# Reading a minibinder's interface with HosA

The target is the transcriptional regulator HosA from Oscillospiraceae: MPPYRDSDMIHMFGALMRTHDILLNRILNRYGLYKSQPFILELLERYPGITQQELADCLKVSKATIAASLKRMEKVGFVQRAPDPQDTRRNRITITELGRKASHDCRQEVEHLKDVLFSQVTPQDEELLTDLLRRMYESLNRLREEDEDTEGMRPRNHHQNPRWEEGPDM

The starting design is a 63-residue minibinder: MKEEIEEMYEAVKEVEDPELKIYLSGMLFLVSLSVSRKSGDSDKLFLDIYAFAAKNIFEEAMN

Co-folded model of the target and the binder:
Amino acid sequence: MPPYRDSDMIHMFGALMRTHDILLNRILNRYGLYKSQPFILELLERYPGITQQELADCLKVSKATIAASLKRMEKVGFVQRAPDPQDTRRNRITITELGRKASHDCRQEVEHLKDVLFSQVTPQDEELLTDLLRRMYESLNRLREEDEDTEGMRPRNHHQNPRWEEGPDM
Amino acid sequence: MKEEIEEMYEAVKEVEDPELKIYLSGMLFLVSLSVSRKSGDSDKLFLDIYAFAAKNIFEEAMN
């Protein structure tokens, strides 16, 4: 087995992610979807009638970006847009039955792709991968806390302002 | 589990060493896919981790 080096690992992650990304995009293209559009359809199933602005806020993307995705999905019949009855400058978005079927079938294939990815990896290997990442994180976090003059405050946020101080949320 | 992954994600975002950031991003990508597959949950966190890892790994692999 060749010796392990940083450039070899970077190449391995690149090849792995690139291959996964190619296969994922092939799945999405069979359903007329791409990028985050399957997740948008799932949001529409969870939040019927959500507005275009609310979708943009949830996904933290520009309104123009979400509008382009919605236009594409509307063209293929997956979603419909209608003006909000209470504010006609806003659009409310609904998923169609065709969109529900595409979302469901696409999700099944994406889950199968994940199954293939892990097909020669045992559950113990998966747990070890998570544990190794956790251990590396804890070691770095311990060093950061030792370098600071102040003990790590807990949890800062204050609770920082916990979400309940923000307005209503889903 | 998801909160823990989010904490790790936020920490990896702050890593300044480019090679270390790539290694941690790759591990985070795989862990997030494993957790997403086991739970069956869709969540914006997993999308964000995917995009983040892809950016770090594809940009550095091209350089």
């Amino acid at each position: 087995m060749p010796p392990y080096r940083d450039s070899d690992m970077i190449h391995m992650f690149g090849a792995l992610m690139r291959t996964h990304d190619i296969l994922l995009n092939r799945i999405l293209n069979r359903y007329g979807l791409y990028k985050s559009q399957p997740f948008i359809l799932e949001l529409l199933e969870r939040y019927p009638g959500i507005t275009q602005q609310e979708l943009a806020d949830c996904l933290k993307v520009s309104k123009a970006t979400i509008a382009a995705s919605l236009k594409r999905m509307e063209k293929v019949g997956f979603v419909q847009r209608a003006p909000d009855p209470q504010d006609t400058r806003r659009n409310r978005i609904t998923i169609t039955e065709l969109g529900r079927k595409a979302s469901h079938d696409c999700r099944q294939e994406v889950e199968h792709l994940k199954d293939v990815l892990f097909s020669q990896v045992t559950p113990q290997d998966e747990e070890l991968l998570t544990d190794l990442l956790r251990r590396m994180y804890e070691s770095l976090n311990r060093l950061r806390e030792e370098d600071e003059d102040t003990e790590g405050m807990r949890p800062r946020n204050h609770h920082q302002n916990p979400r309940w101080e923000e307005g209503p949320d889903m | 589990m998801k909160e823990e992954i989010e904490e790790m994600y936020e920490a990896v975002k702050e890593v300044e060493d480019p090679e270390l950031k790539i290694y941690l991003s790759g591990m985070l990508f795989l862990v997030s896919l494993s957790v997403s597959r086991k739970s069956g949950d869709s969540d914006k966190l997993f999308l964000d981790i995917y995009a983040f890892a892809a950016k770090n790994i594809f940009e550095e692999a091209m350089n």

The site is mostly helical. It includes hydrophobic target residues such as F13, M17, F118, L129 and L133, and charged ones such as D21, K114, D115 and E126. All structures and outcomes here are computed, and no affinity has been measured. Substitutions are always in the binder, and the starting design is the initial running best.

## Trial 1

Y23 packs against target M9 and F13, while S34 touches target F118 and hydrogen-bonds to E126. How does Y23->S/S34->F change affinity for the target?

Result: It probably lowers it greatly, and no reliable complex is predicted. Lost packing at 23 or a bulky ring replacing the hydroxyl at 34 could be responsible.

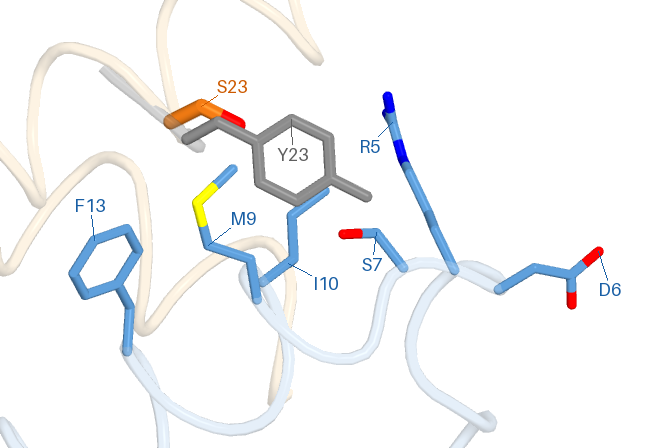
Y23->S near target M9, I10 and F13, with the old side chain gray, the new one orange and target residues blue. Here and below, any dashes link polar atoms that lie close in one sampled model; the text follows the consensus of the predictions, so the two can differ.

## Trial 2

E19 rests on target I10, and I57 on target F13 and M17. Which binds more tightly, the E19->Y/I57->T variant or the running best?

Result: Neither; they are predicted to be about equivalent. Y19 adds target Y4, and T57 trades target F13 for G14. Binder L33 and Y50 give up packing and a hydrogen bond, respectively, with target H20. Gains and losses may cancel.

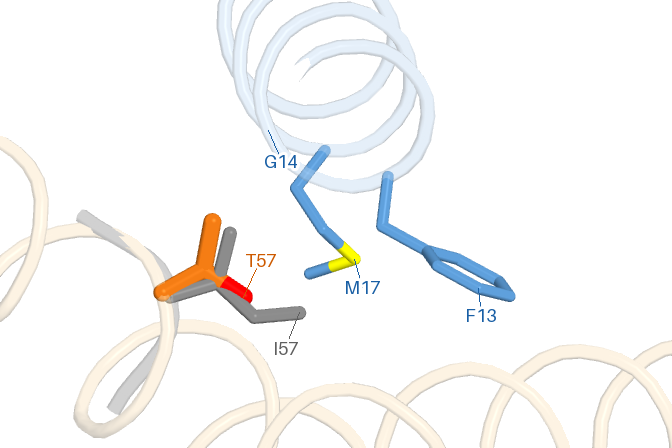
I57->T beside target F13, G14 and M17.

## Trial 3

Y50, in helix 3, lies against target M17, H20 and L24 and hydrogen-bonds to H20 and D21. What would you expect from Y50->F?

Result: Expect much weaker binding, with no dependable placement on the target. Phenylalanine keeps the ring and lacks only the hydroxyl, so hydrogen bonding here probably helps anchor the helix.

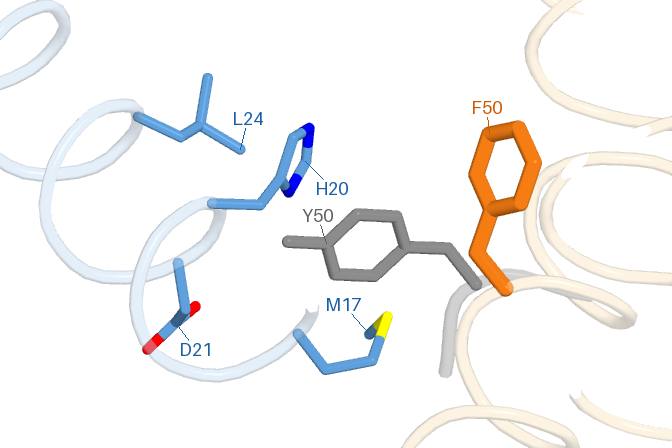
Y50->F among target M17, H20, D21 and L24.

## Trial 4

F46, also in helix 3, has no consistent contact with the target. Is the F46->Y variant a stronger binder than the running best?

Result: No, it is predicted to be about equivalent. Y46 also stays off the target, so its hydroxyl apparently finds no partner there. Binder L24 loses contact with target M136, at no evident cost.

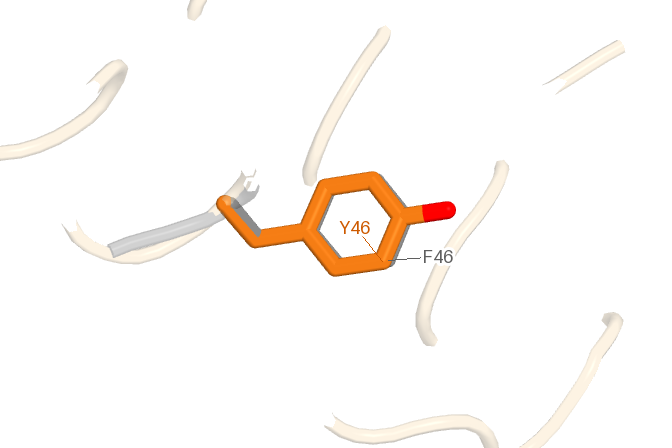
F46->Y, with no target residue near enough to draw.

## Trial 5

Y23 contacts target M9 and F13. R37, in helix 2, lies along target K114, D115 and F118 and forms salt bridges with D115 and E126. What happens to binding with Y23->F/R37->L?

Result: Predicted binding gets far weaker, and the complex cannot be modelled with confidence. Leucine cannot pair with acidic side chains, a plausible cause, though the substitution at 23 may contribute.

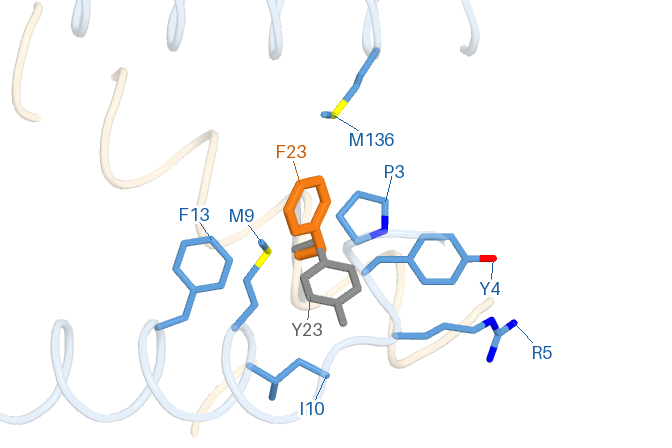
Y23->F near target M9, I10 and F13.

## Trial 6

F29 packs against target M17 and H20, and R37 pairs with target D115 and E126. How does F29->A/R37->Q change affinity?

Result: It probably lowers it sharply; no credible binding mode emerges. Alanine removes a large packing surface, and glutamine is polar but uncharged. Either loss might be enough.

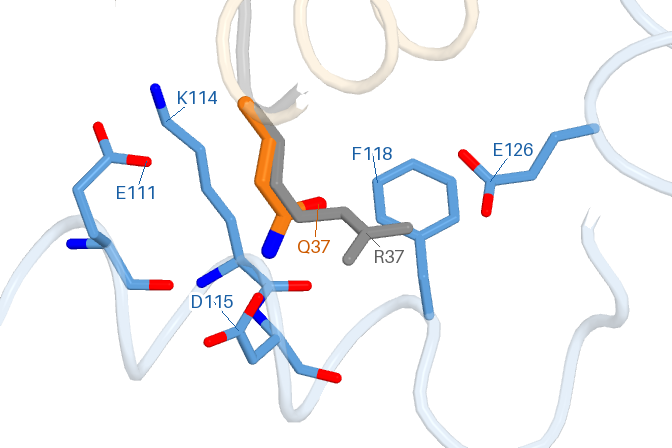
R37->Q overlaid on the earlier design's pose, near target K114, D115, F118 and E126.

## Trial 7

E7, in helix 1, only grazes target Y137, while R37 bridges target D115 and E126. Which binds more tightly, the E7->Q/R37->F variant or the running best?

Result: The running best is predicted to, by a wide margin, and the variant's placement is uncertain. Position 37 is the likelier cause, given how little E7 touches, but this trial cannot separate them.

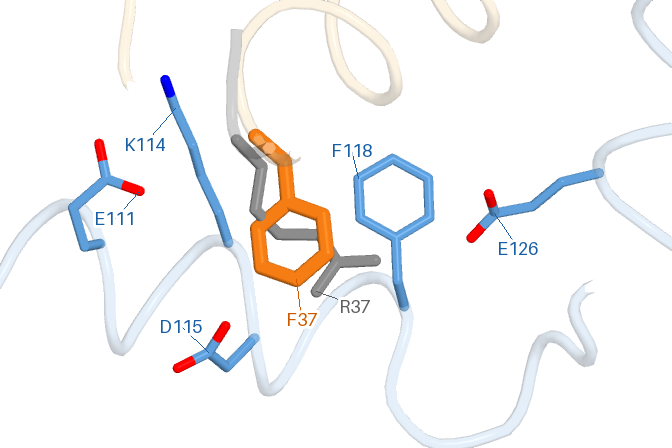
R37->F near target K114, D115, F118 and E126.

## Trial 8

Besides its salt bridges, R37 packs against target K114, D115 and F118. What would you expect from R37->F alone?

Result: Expect far weaker binding, again without a reliable complex. This substitution is therefore enough to account for trial 7. A ring might pack on target F118, but it seemingly cannot replace the positive charge beside D115 and E126.

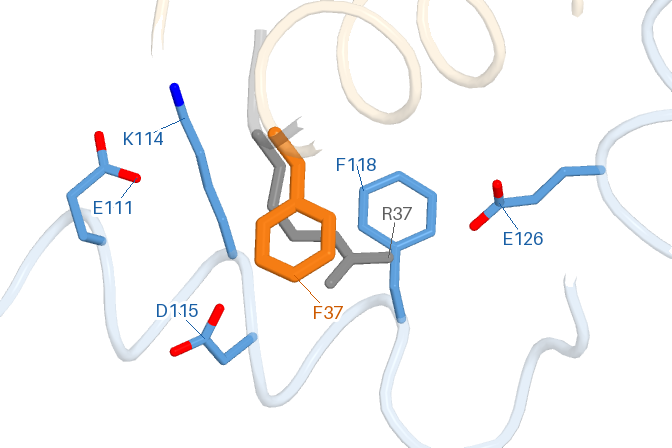
R37->F with target E111, K114, D115, F118 and E126.

## Trial 9

A61, near the end of helix 3, brushes target R18. Is the A61->G variant a stronger binder than the running best?

Result: No, the prediction is about the same. G61 makes only marginal contact, now with target I10, which suggests that the methyl group contributes little.

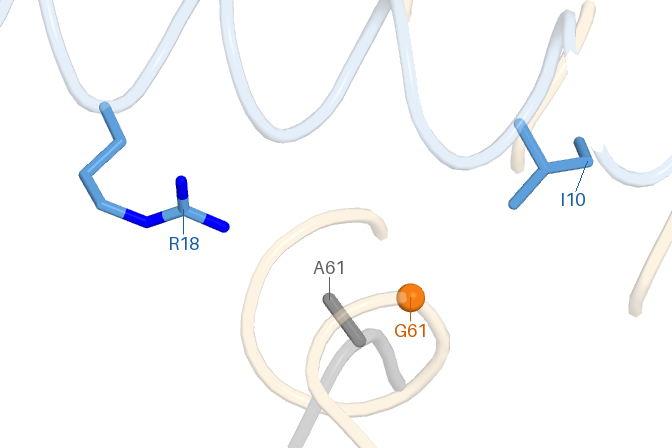
A61->G near target I10 and R18.

## Trial 10

I57 sits on target F13 and M17. What happens to binding with I57->L?

Result: Predicted binding is roughly unchanged. L57 keeps those contacts and adds target G14. Together with the threonine in trial 2, this suggests some tolerance of side-chain shape.

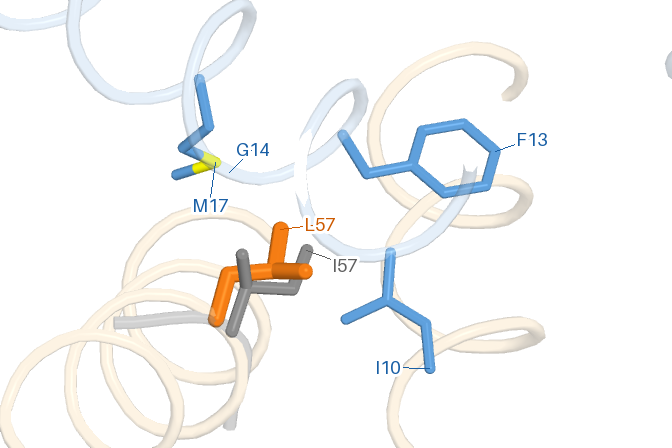
I57->L beside target I10, F13, G14 and M17.

## Trial 11

A54, one helical turn from Y50, makes only glancing contact with target M17. How does A54->K change affinity?

Result: It probably raises it, and this variant becomes the running best. K54 packs against target M17 and D21 and forms a salt bridge with D21. Lysine likely suits the spot because its hydrocarbon stem covers the methionine while its charged tip reaches the aspartate.

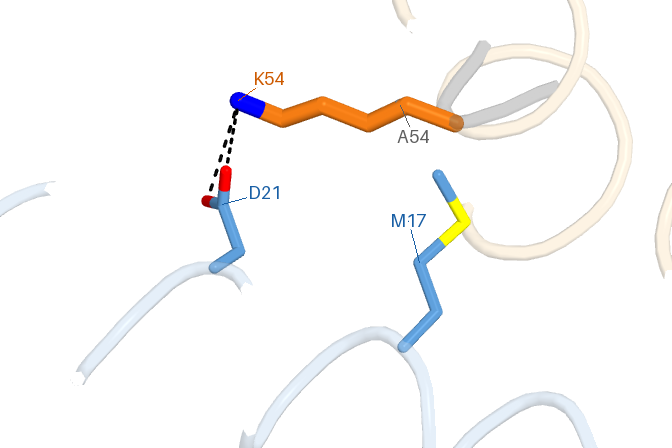
A54->K beside target M17 and D21.

## Trial 12

F58, in helix 3, leans on target M17 and R18. Which binds more tightly, the F58->L variant or the running best?

Result: The variant is predicted to, so L58 is carried forward with K54. Leucine keeps those contacts and adds target G14, although binder A53 loses touch with M17. The smaller side chain may nest more closely against the target helix.

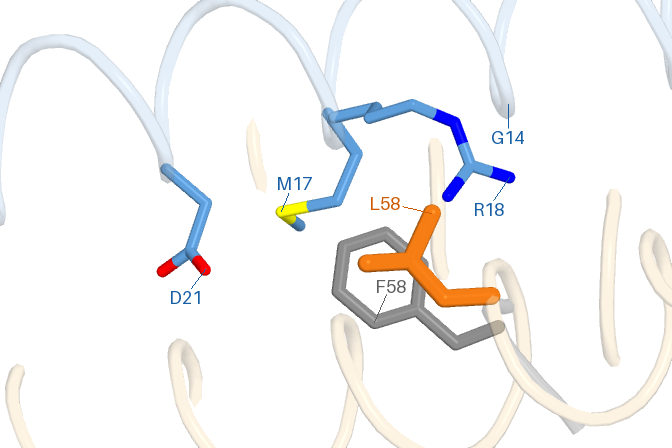
F58->L beside target G14, M17, R18 and D21.

## Trial 13

In the running best, Y23 packs against target Y4 and M9 and hydrogen-bonds to the D6 backbone. L33 contacts target H20, K114 and F118. What would you expect from Y23->I/L33->T?

Result: Expect stronger binding, probably; both substitutions join the running best. I23 packs against target M9 and I10, while T33 keeps K114 and F118 but leaves H20. These smaller side chains may let helix 2 seat better, but neither can be credited alone. Tyrosine appears dispensable at 23, at least in this combination.

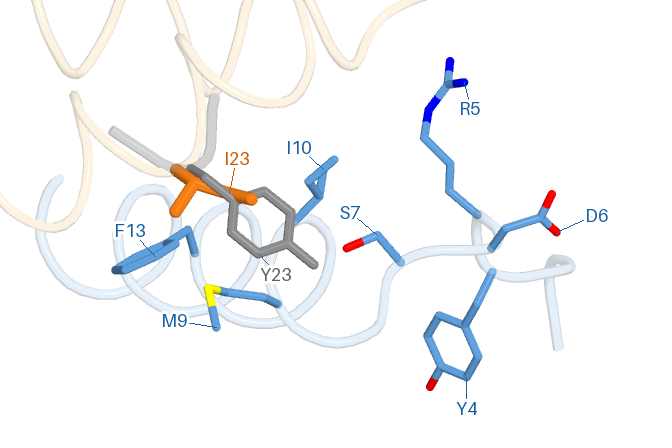
Y23->I near target Y4, D6, M9 and I10.

## Trial 14

S34, within helix 2, touches target F118 and hydrogen-bonds to E126. Is the S34->P variant a stronger binder than the running best?

Result: No, it is predicted to be far weaker, with no trustworthy complex. Proline removes the hydroxyl and may also kink the helix that presents R37. Loss of that hydroxyl could have mattered in trial 1 too.

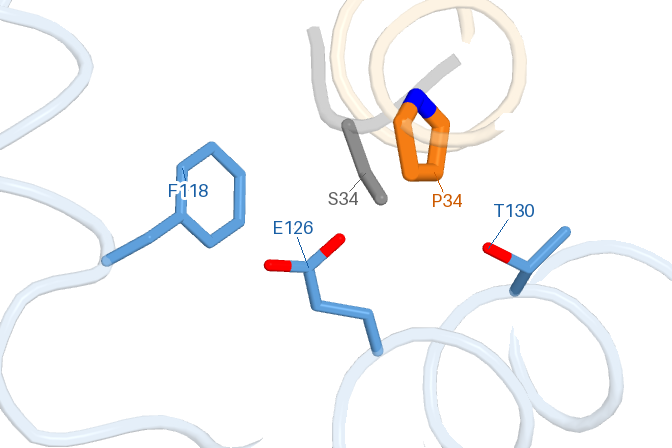
S34->P near target F118, E126 and T130.

## Trial 15

G26, in helix 2, lies just within reach of target F13. What happens to binding with G26->F?

Result: Predicted binding gets weaker. F26 packs against target F13 and L16, and binder I23 gains contact with F13, so the contacts do not explain the decline. The ring may crowd a place where the helices approach closely.

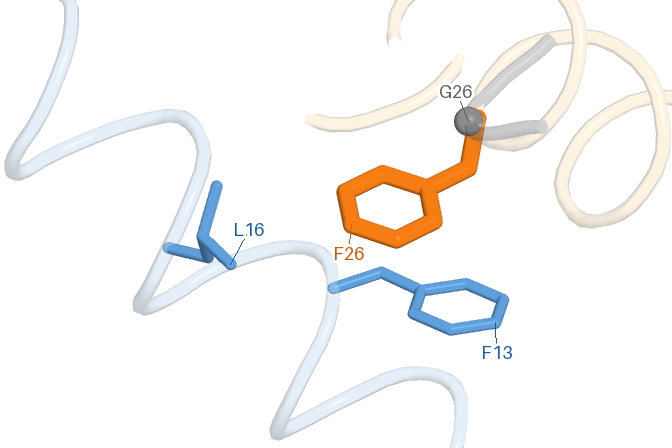
G26->F beside target F13 and L16.

## Trial 16

E14, in helix 1, forms a salt bridge with target R144. How does E14->K change affinity?

Result: It probably leaves it about unchanged, and E14 stays. K14 puts a positive charge near target R144 without an evident penalty, perhaps because flexible, water-exposed side chains can accommodate it.

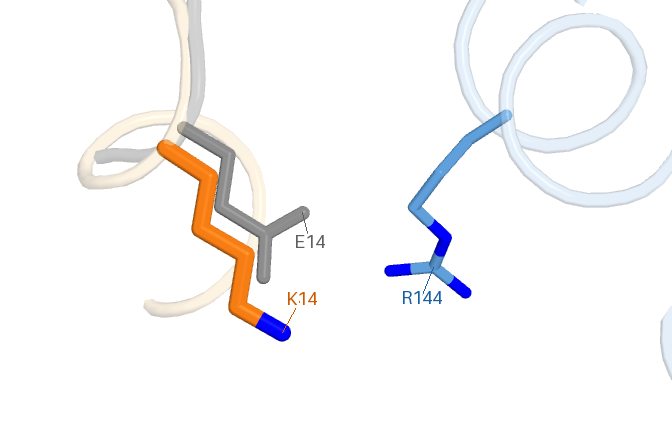
E14->K near target R144.

## What HosA wants from a binder

The best design overall carries Y23->I/L33->T/A54->K/F58->L and is predicted to bind far better than the start, with a confidently modelled interface: MKEEIEEMYEAVKEVEDPELKIILSGMLFLVSTSVSRKSGDSDKLFLDIYAFAKKNILEEAMN

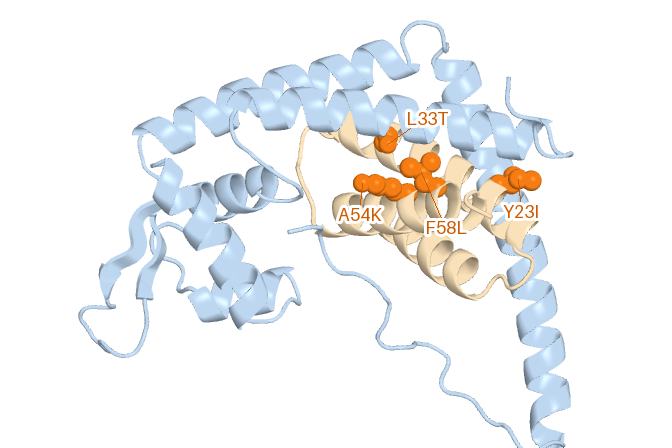
The final complex, with the target pale blue, the binder pale orange and side chains that differ from the start as orange spheres.

The predictions favor hydrophobic packing supported by well-placed polar groups. Binder M8, M27, L28, L30 and V31, none of them varied here, cover the target surface around L129 and L133, while F29 lies against target M17 and H20.

Among the tested positions, they favor arginine at 37 for target D115 and E126, serine at 34 for E126, and tyrosine at 50 for H20 and D21. Lysine at 54 adds a charge pair with target D21, and leucine suits 58 better than phenylalanine. Isoleucine at 23 and threonine at 33 are favored as a pair. Binder positions 14, 19, 46, 57 and 61 tolerate the substitutions tried.

The predictions argue against removing the charge at 37 or the hydroxyl at 50, putting proline at 34, or placing a bulky ring at 26. Added contact alone does not ensure better predicted binding.